# A nanobody against 7,8-dihydroneopterin aldolase, substitution by substitution

The target is 7,8-dihydroneopterin aldolase, an enzyme of folate biosynthesis, here from an unclassified member of the Flavobacteriales. The sequence may cover just one domain.

Target sequence: MGKIIVRDITTYAYHGCLPSEKKIGGIYKTTLWIQGDFSESEIEDDLNKTIDYEEVSEIVVSEMNKSSDLIENVGRRIIEKMMVNFPNIKKLKVKVVKIKPPINADVPQVEYIIKKKR

The site has two neighboring parts: a strand running through target I9, T10, T11 and Y12, and a helical face spanning E54 to N65, where acidic side chains lie near the nonpolar V61. The binder is a 125-residue nanobody.

Starting sequence: DVQLVESGGGLVNPGGSLRLSCAASGRLFKYSAMGWFRQAPGKEREFVVAISSNGNTNDAVSLEGRFTISRDNAKNTVYLQINSLRPEDTAVYYCASKDIYGGPATPREELYAYWGQGTLVTVSS

Predicted structure:
């Protein structure tokens, strides 16, 4: 069973509870670890038998465009939409990174990780 | 990578109008902020106008609202409407996009990653 990793899909988005977060926004990075049976695409060199990386990116970007108070909410929306759109996924891990969160501490990023299996 | 192709440049009389088009590749176009820049002979390239993925615009104040950006996501196209053309508007006009999805319609040239070849607008008397 093969693994495809789509790393650091970078979006500017408006998540968070603070008014400044909703108005000014910030940088977010999303990574997906996708496990499934890709044996047909390995043998047949057929894009239709594997994961289309542009389609994955579009799912992530479209969900990141929907402002949320919590990155946990965004992460859940992404992983659920991935599982619906790609029935052949066996295991999926999604990490959402919020760069330079606006807190009164020297914290360069906050990460949320969610996993789902079929 | 995004490919950008400008069109619609040409020779126009002062006071006239012109509409430039920028065709973009890829299904993620609707998530990209887009901008128009121009470079007149002997001058630095300068910001004209930009539009965010959400439709918010940022216009160069010195251009007095004569330049309007719009987008058609179904056609993967950005437009620049230029009204009340003046000889000083003679320039090569460039379409540009960022490599980060979303975000504000920035005037900062260094934040744009993908550029078209440009289209020449000449305003004569």
């Amino acid at each position: 069973m093969g693994k495809i990793i789509v790393r650091d899909i970078t979006t500017y988005a408006y998540h968070g509870c603070l008014p400044s977060e909703k108005k000014i926004g910030g940088i977010y990075k999303t990574t997906l670890w996708i496990q499934g049976d890709f044996s047909e695409s390995e043998i047949e060199d057929d894009l239709n038998k594997t994961i289309d990386y542009e389609e994955v990116s579009e799912i992530v970007v479209s969900e990141m465009n929907k402002s949320s108070d919590l990155i946990e909410n965004v992460g859940r929306r992404i992983i659920e939409k991935m599982m619906v759109n790609f029935p052949n996924i066996k295991k999926l891990k999604v990490k959402v990174v919020k760069i330079k969160p606006p807190i009164n501490a020297d914290v360069p990023q906050v990460e949320y990780i969610i996993k789902k299996k079929r | 990578d995004v490919q950008l192709v400008e069109s619609g440049g040409g020779l126009v009389n002062p006071g006239g109008s012109l509409r430039l088009s920028c065709a973009a590749s890829g299904r993620l176009f609707k998530y990209s902020a887009m901008g128009w820049f121009r470079q007149a002979p002997g001058k630095e390239r300068e910001f004209v106008v930009a539009i965010s993925s959400n439709g918010n615009t940022n216009d160069a104040v010195s251009l007095e609202g004569r330049f309007t950006i719009s987008r058609d996501n179904a056609k993967n196209t950005v437009y620049l409407q230029i009204n009340s053309l003046r000889p000083e508007d003679t320039a090569v006009y460039y379409c540009a996009s960022k490599d980060i999805y979303g975000g504000p319609a920035t005037p900062r040239e260094e934040l744009y990653a993908y550029w078209g070849q440009g289209t020449l607008v000449t305003v004569s008397s």

Residues are numbered sequentially along each chain, not by an antibody scheme. Initially, the binder's CDR1 loop meets the helix through R27, L28, K30 and Y31, while its CDR3 loop meets the strand through I100, Y101 and P104. Every structure and outcome here is computed, not measured. Each variant is built on the running best and compared with it, and all substitutions are in the binder.

## 1. K30→I and Y31→F

In CDR1, K30 forms a salt bridge with target E58, and Y31 rests against target E58, V61 and S62. With both replaced, the predicted hold on the target is looser, and the starting design remains the running best.

The variant has no reliable modelled placement. Losing the lysine's charge or the tyrosine's hydroxyl could matter beside an acidic helix, but the two cannot be separated here.

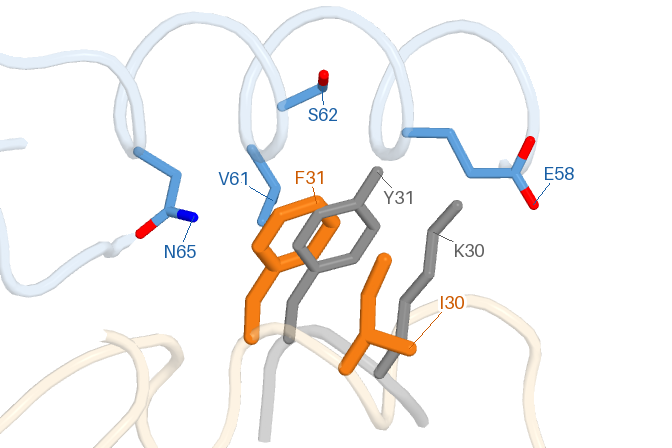
K30→I and Y31→F near target E58, V61, S62 and N65, with old side chains in gray, new ones in orange and target residues in blue. Each close-up shows one of several predicted models, with close polar atoms joined by dashes; some don't hold up in repeat predictions, and the text doesn't count them.

## 2. G102→S and G103→F

Both CDR3 glycines graze target Y12, and G103 also brushes Y14. The pair of substitutions sharply reduces predicted affinity and is dropped.

No dependable complex emerges. The phenyl ring may be too bulky, or the loop may resist this combination of side chains.

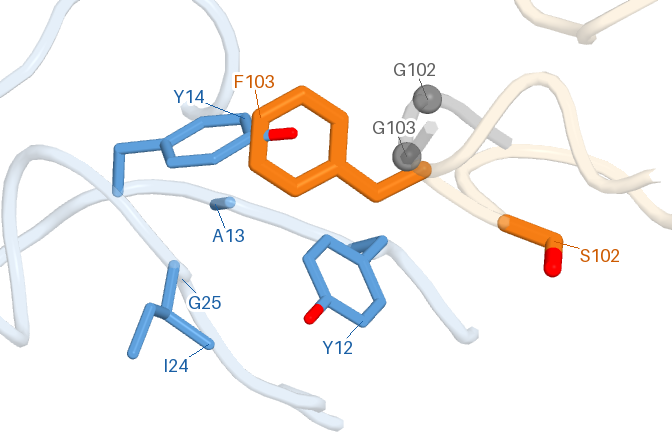
G102→S and G103→F, overlaid on the earlier design's pose, near target Y12, A13 and Y14.

## 3. S52→G

S52, in CDR2, makes no lasting contact with the target. Removing its side chain has essentially no predicted effect, so the running best keeps serine.

Glycine makes no steady contact either, as expected away from the interface. Binder Y31 loses its packing against target E58, apparently at little cost.

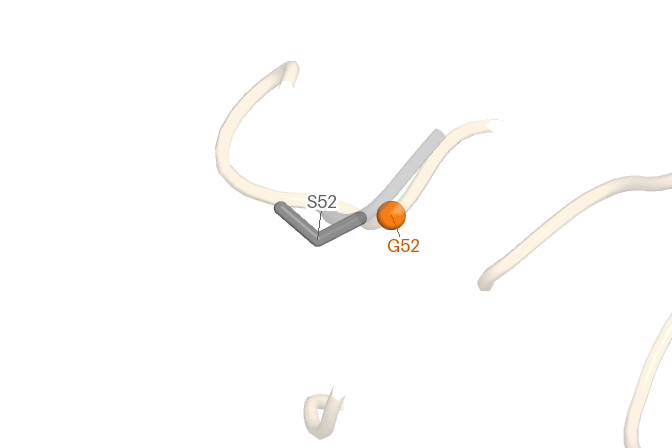
S52→G, with no target residue close enough to be drawn.

## 4. K98→P and G103→I

In CDR3, K98 has no steady target contact, while G103 only skims target Y12 and Y14. Together the substitutions are a predicted improvement, and this variant becomes the running best.

I103 now packs against target Y12, while P98 stays off the target. Binder I100 gains contact with target I27, and Y101 with target T11, although binder R27 loses its interactions with target E54 and E58. Isoleucine may offer the aromatic ring a useful nonpolar surface, and proline may stiffen the loop, but neither can claim the gain from this comparison.

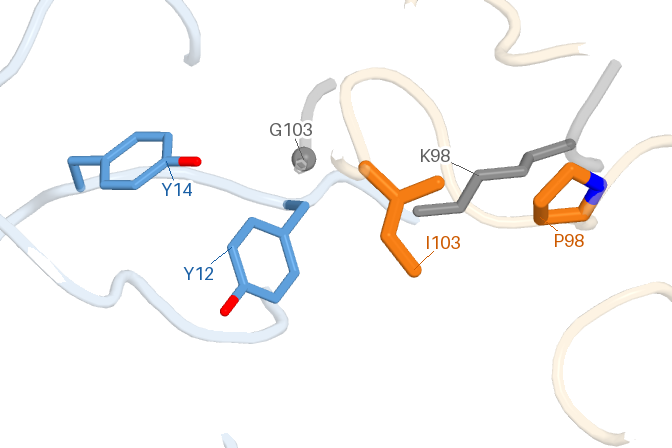
K98→P and G103→I, with target Y12 and Y14.

## 5. K30→Q and P104→R

K30 pairs with target E58, and P104, in CDR3, lies against target Y12. The predicted hold is much looser, and the running best is unchanged.

The binder no longer settles into a credible position. Glutamine cannot form a salt bridge, and arginine puts a long, charged chain where a compact ring sat. Either could be responsible.

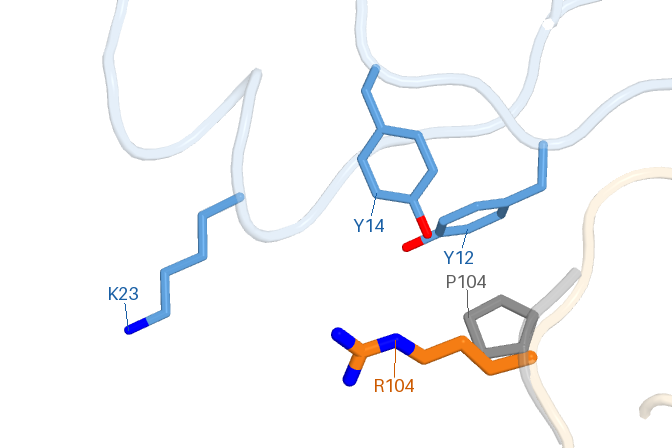
P104→R, overlaid on the earlier design's pose, near target Y12, Y14 and K23.

## 6. L28→A and Y101→L

L28 lies along target E54, S57 and E58. Y101 packs against target T11 and V61, and its backbone hydrogen-bonds to the backbone of target T10 and Y12. Predicted affinity falls steeply, so neither substitution is kept.

The modelled placement is uncertain. Both side chains shrink, which plausibly weakens packing in CDR1 and CDR3 at once.

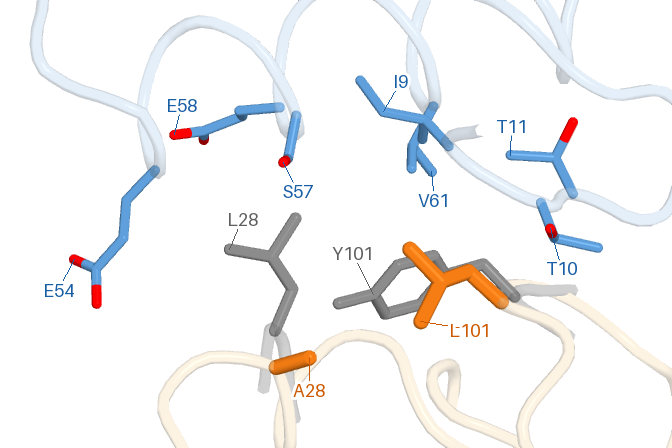
L28→A and Y101→L, with target I9, T10, T11, E54, S57, E58 and V61.

## 7. G102→L

G102 makes only glancing contact with target Y12. Leucine here is predicted to be strongly favorable, and the variant becomes the running best.

L102 reaches the helix, packing against target V61 and N65. Binder R27 regains its packing on target E54 and its salt bridge with E58, while I100 leaves target I27. This single substitution earns the credit, probably because it lets a loop already attached to the strand take a fuller grip on the helix.

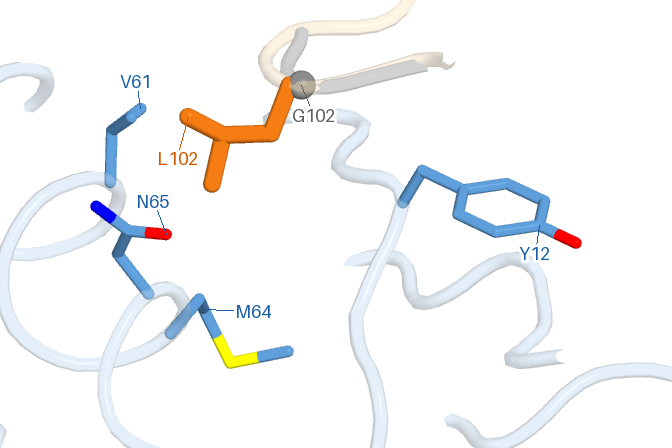
G102→L, with target Y12, V61, M64 and N65.

## 8. I103→G

I103 packs against target Y12, and this substitution restores the original glycine. The result is a predicted setback, so isoleucine stays.

G103 scarcely reaches target Y12, and renewed contact between binder I100 and target I27 does not compensate. This isolates a contribution from I103, likely through covering the tyrosine ring. Whether P98 also helps remains unknown.

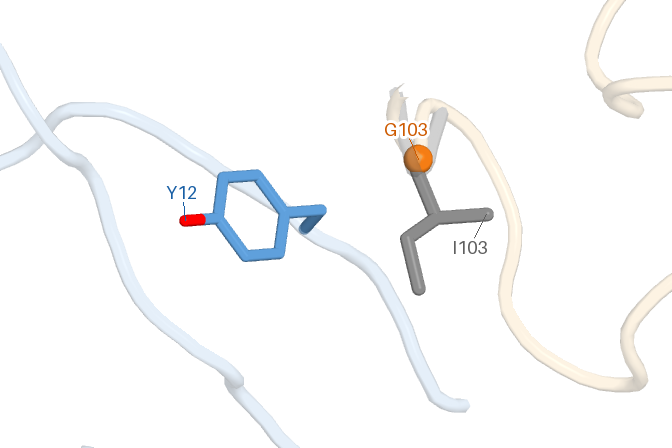
I103→G beside target Y12.

## 9. Y101→L and L102→G

Y101 now packs against target I9, T11 and V61 alongside its backbone hydrogen bonds, and L102 touches target V61 and N65. The predicted hold is looser, and the running best stands.

L101 preserves the backbone bonds and the packing on target T11 and V61, but misses I9. G102 gives up the helix and merely grazes target Y12. Since variant 7 shows how much L102 adds over glycine, its removal could explain the decline without any penalty from L101.

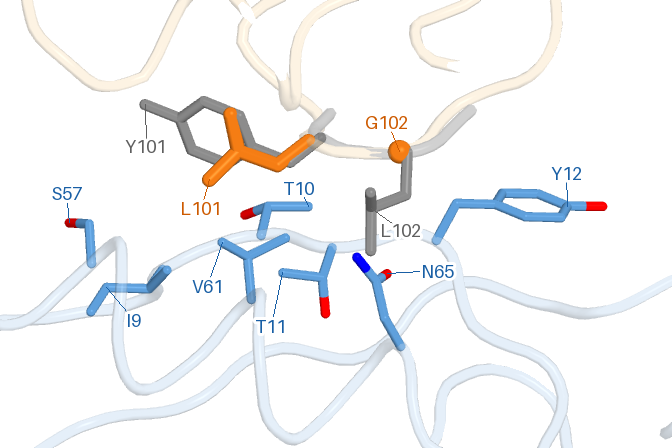
Y101→L and L102→G, with target I9, T10, T11, Y12, V61 and N65.

## 10. Y101→G

Y101 spans the site, touching both the target's strand and V61 on its helix. Glycine greatly reduces predicted affinity and is not adopted.

The binder shifts, and G101 keeps no steady contact, even through its backbone. Leucine retained those hydrogen bonds in variant 9, so a substantial side chain probably holds the backbone where it can pair with the strand.

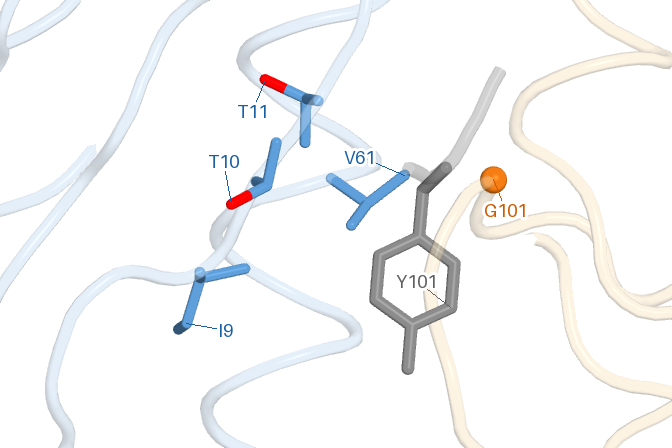
Y101→G, with target I9, T10, T11 and V61.

## 11. I100→D and L102→R

I100 lies across target T10, T11 and Y12, while L102 rests on target V61 and N65. The combination is predicted to be highly unfavorable and is discarded.

No trustworthy binding arrangement appears. Both substitutions bring charge to uncharged packing surfaces, where shedding water may be costly, but their shares of the loss are unknown.

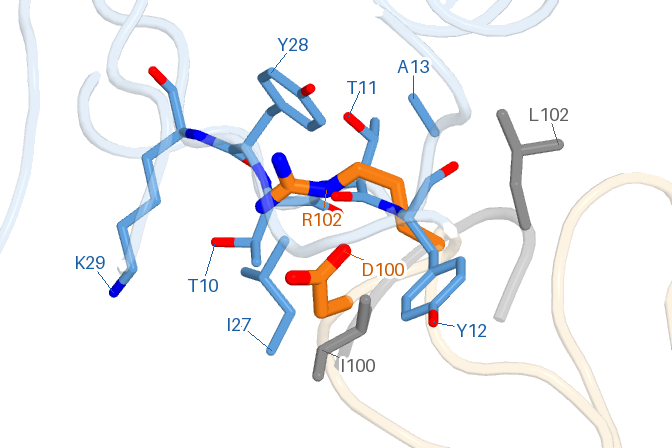
I100→D and L102→R, overlaid on the earlier design's pose, near target T10, T11, Y12 and I27.

## 12. L102→P and P104→V

L102 contacts target V61 and N65, and P104 contacts target Y12. This variant is a major predicted setback, leaving the running best in place.

Its position on the target is unresolved. Proline restricts backbone geometry, so adding one and removing another may reshape CDR3 just beside its strand-pairing segment.

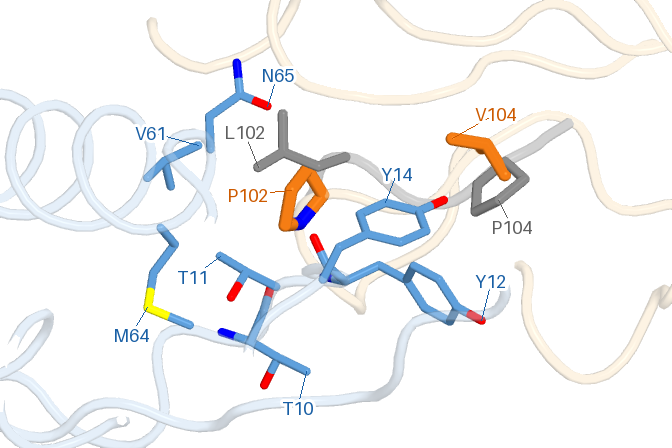
L102→P and P104→V, overlaid on the earlier design's pose, near target Y12, Y14, V61 and N65.

## 13. I100→V and L102→S

I100 covers target T10, T11 and Y12, and L102 meets target V61 and N65. The predicted hold is neither firmer nor looser, and the running best is retained.

V100 keeps the same strand contacts, and S102 hydrogen-bonds to target N65. Binder L28 gains packing on target E54, while R27 loses its E54 packing and E58 salt bridge. The new hydrogen bond may stand in for leucine's packing, suggesting more than one way to engage this end of the helix.

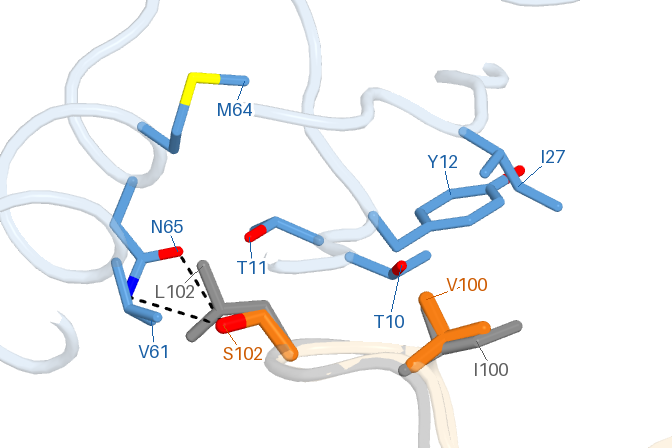
I100→V and L102→S, with target T10, T11, Y12, V61 and N65.

## 14. Y31→F and P104→L

Y31 rests against target E58 and V61, and P104 against target Y12. Predicted affinity drops sharply, and both original residues stay.

The complex cannot be modelled with confidence. Phenylalanine lacks the hydroxyl, and leucine lacks proline's backbone constraint. Y31→F also appeared in variant 1, but with a second substitution there too, so its own effect is unsettled.

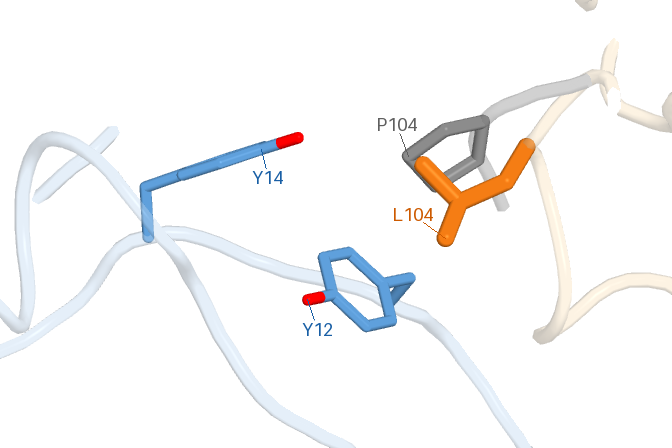
P104→L, overlaid on the earlier design's pose, near target Y12 and Y14.

## 15. R27→Y and L102→K

In CDR1, R27 forms salt bridges with target D52 and E58 and packs against E54 and E55. L102 sits on target V61 and N65. The pair is predicted to be unfavorable and is not carried forward.

Y27 makes no steady contact. K102 packs against target T11 and V61 but leaves N65. Binder L28 loses target E58, while I100 gains target I27. Removing a positive charge from an acidic patch is a plausible cost, though the lysine may also contribute.

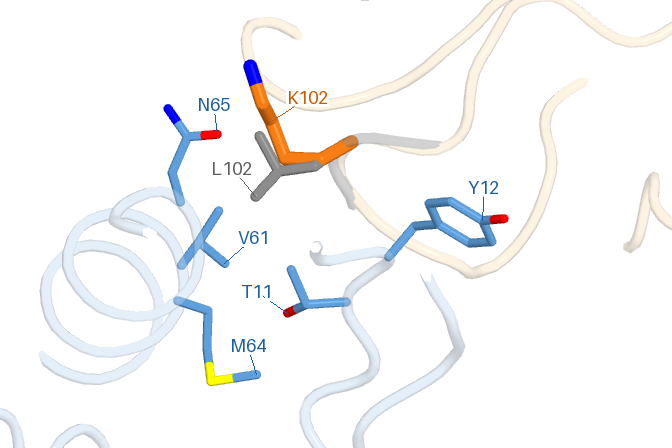
L102→K, with target T11, Y12, V61 and N65.

## 16. L28→Y and P104→L

L28 packs against target S57 and E58, and P104 against target Y12. The prediction is a large setback, so the running best holds.

No convincing placement is found. Tyrosine might crowd the helix, but P104→L is shared with variant 14, making the lost proline a common suspect.

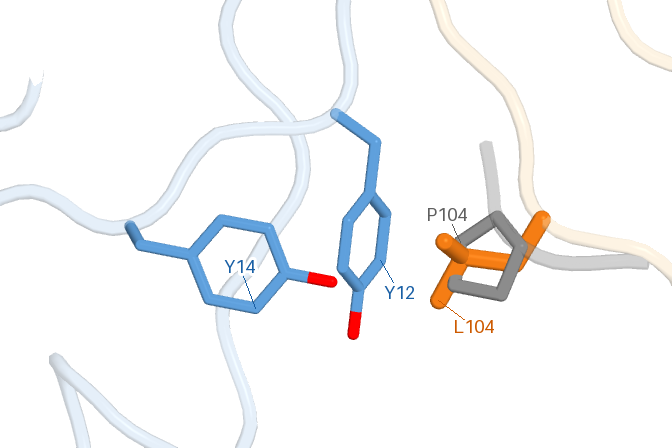
P104→L, superimposed on the earlier design's pose, beside target Y12 and Y14.

## 17. P104→E

This substitution alone replaces the ring that rests on target Y12. The predicted hold is far looser, and proline stays.

Again the binder lacks a reliable position, and this time the loss traces to 104 alone. Variants carrying arginine, valine or leucine here also fared badly, albeit with other substitutions. That pattern suggests proline's shape and rigidity matter, beyond any penalty for charge.

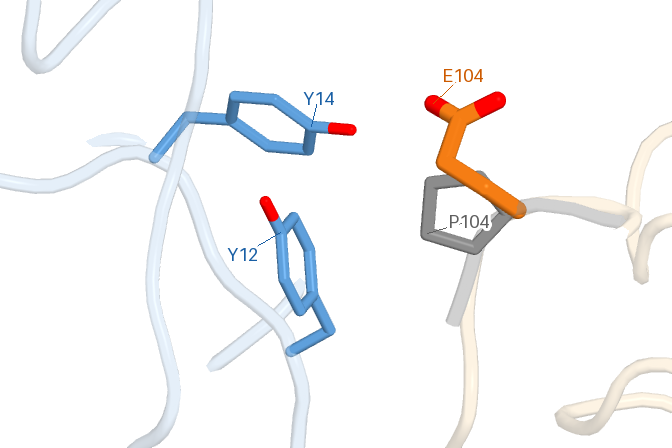
P104→E, overlaid on the earlier design's pose, near target Y12 and Y14.

## The resulting design and what the target wants

The best design overall is variant 7, carrying K98→P, G102→L and G103→I. It is predicted to bind far better than the starting nanobody, with a confidently modelled interface.

Final sequence: DVQLVESGGGLVNPGGSLRLSCAASGRLFKYSAMGWFRQAPGKEREFVVAISSNGNTNDAVSLEGRFTISRDNAKNTVYLQINSLRPEDTAVYYCASPDIYLIPATPREELYAYWGQGTLVTVSS

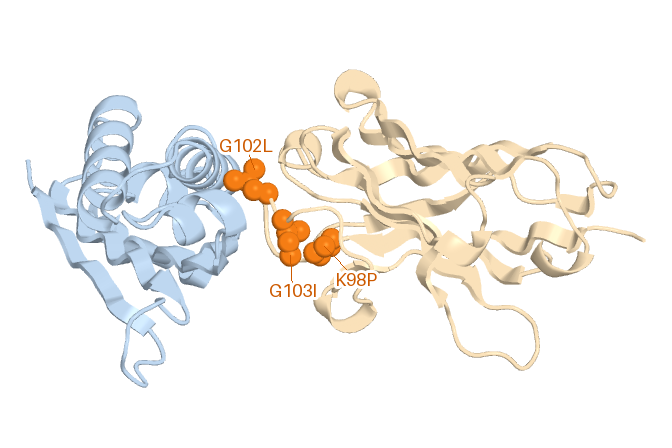
The whole final complex, with the target in pale blue, the binder in pale orange and side chains that differ from the start as orange spheres.

The predictions favor a CDR3 that pairs with the target's strand while reaching its helix. Binder 101 needs a substantial side chain to support its backbone bonds with target T10 and Y12; tyrosine also packs against target I9, T11 and V61. At 102, leucine against target V61 and N65 gives the clearest gain, while serine bonding to N65 is comparable when combined with V100. Position 100 suits a branched nonpolar residue along the strand. Around target Y12, the predictions favor isoleucine at binder 103 and proline at 104.

On the acidic helix, the favored CDR1 keeps positive charges at R27 and K30, with L28 and Y31 providing packing. That advice is less certain, because these positions change only in combination with others.

The predictions argue most directly against glycine at binder 101, 102 or 103, and against glutamate at 104. Other replacements of P104, charged residues at 100 or 102, and proline at 102 also look risky, although that evidence comes from paired substitutions.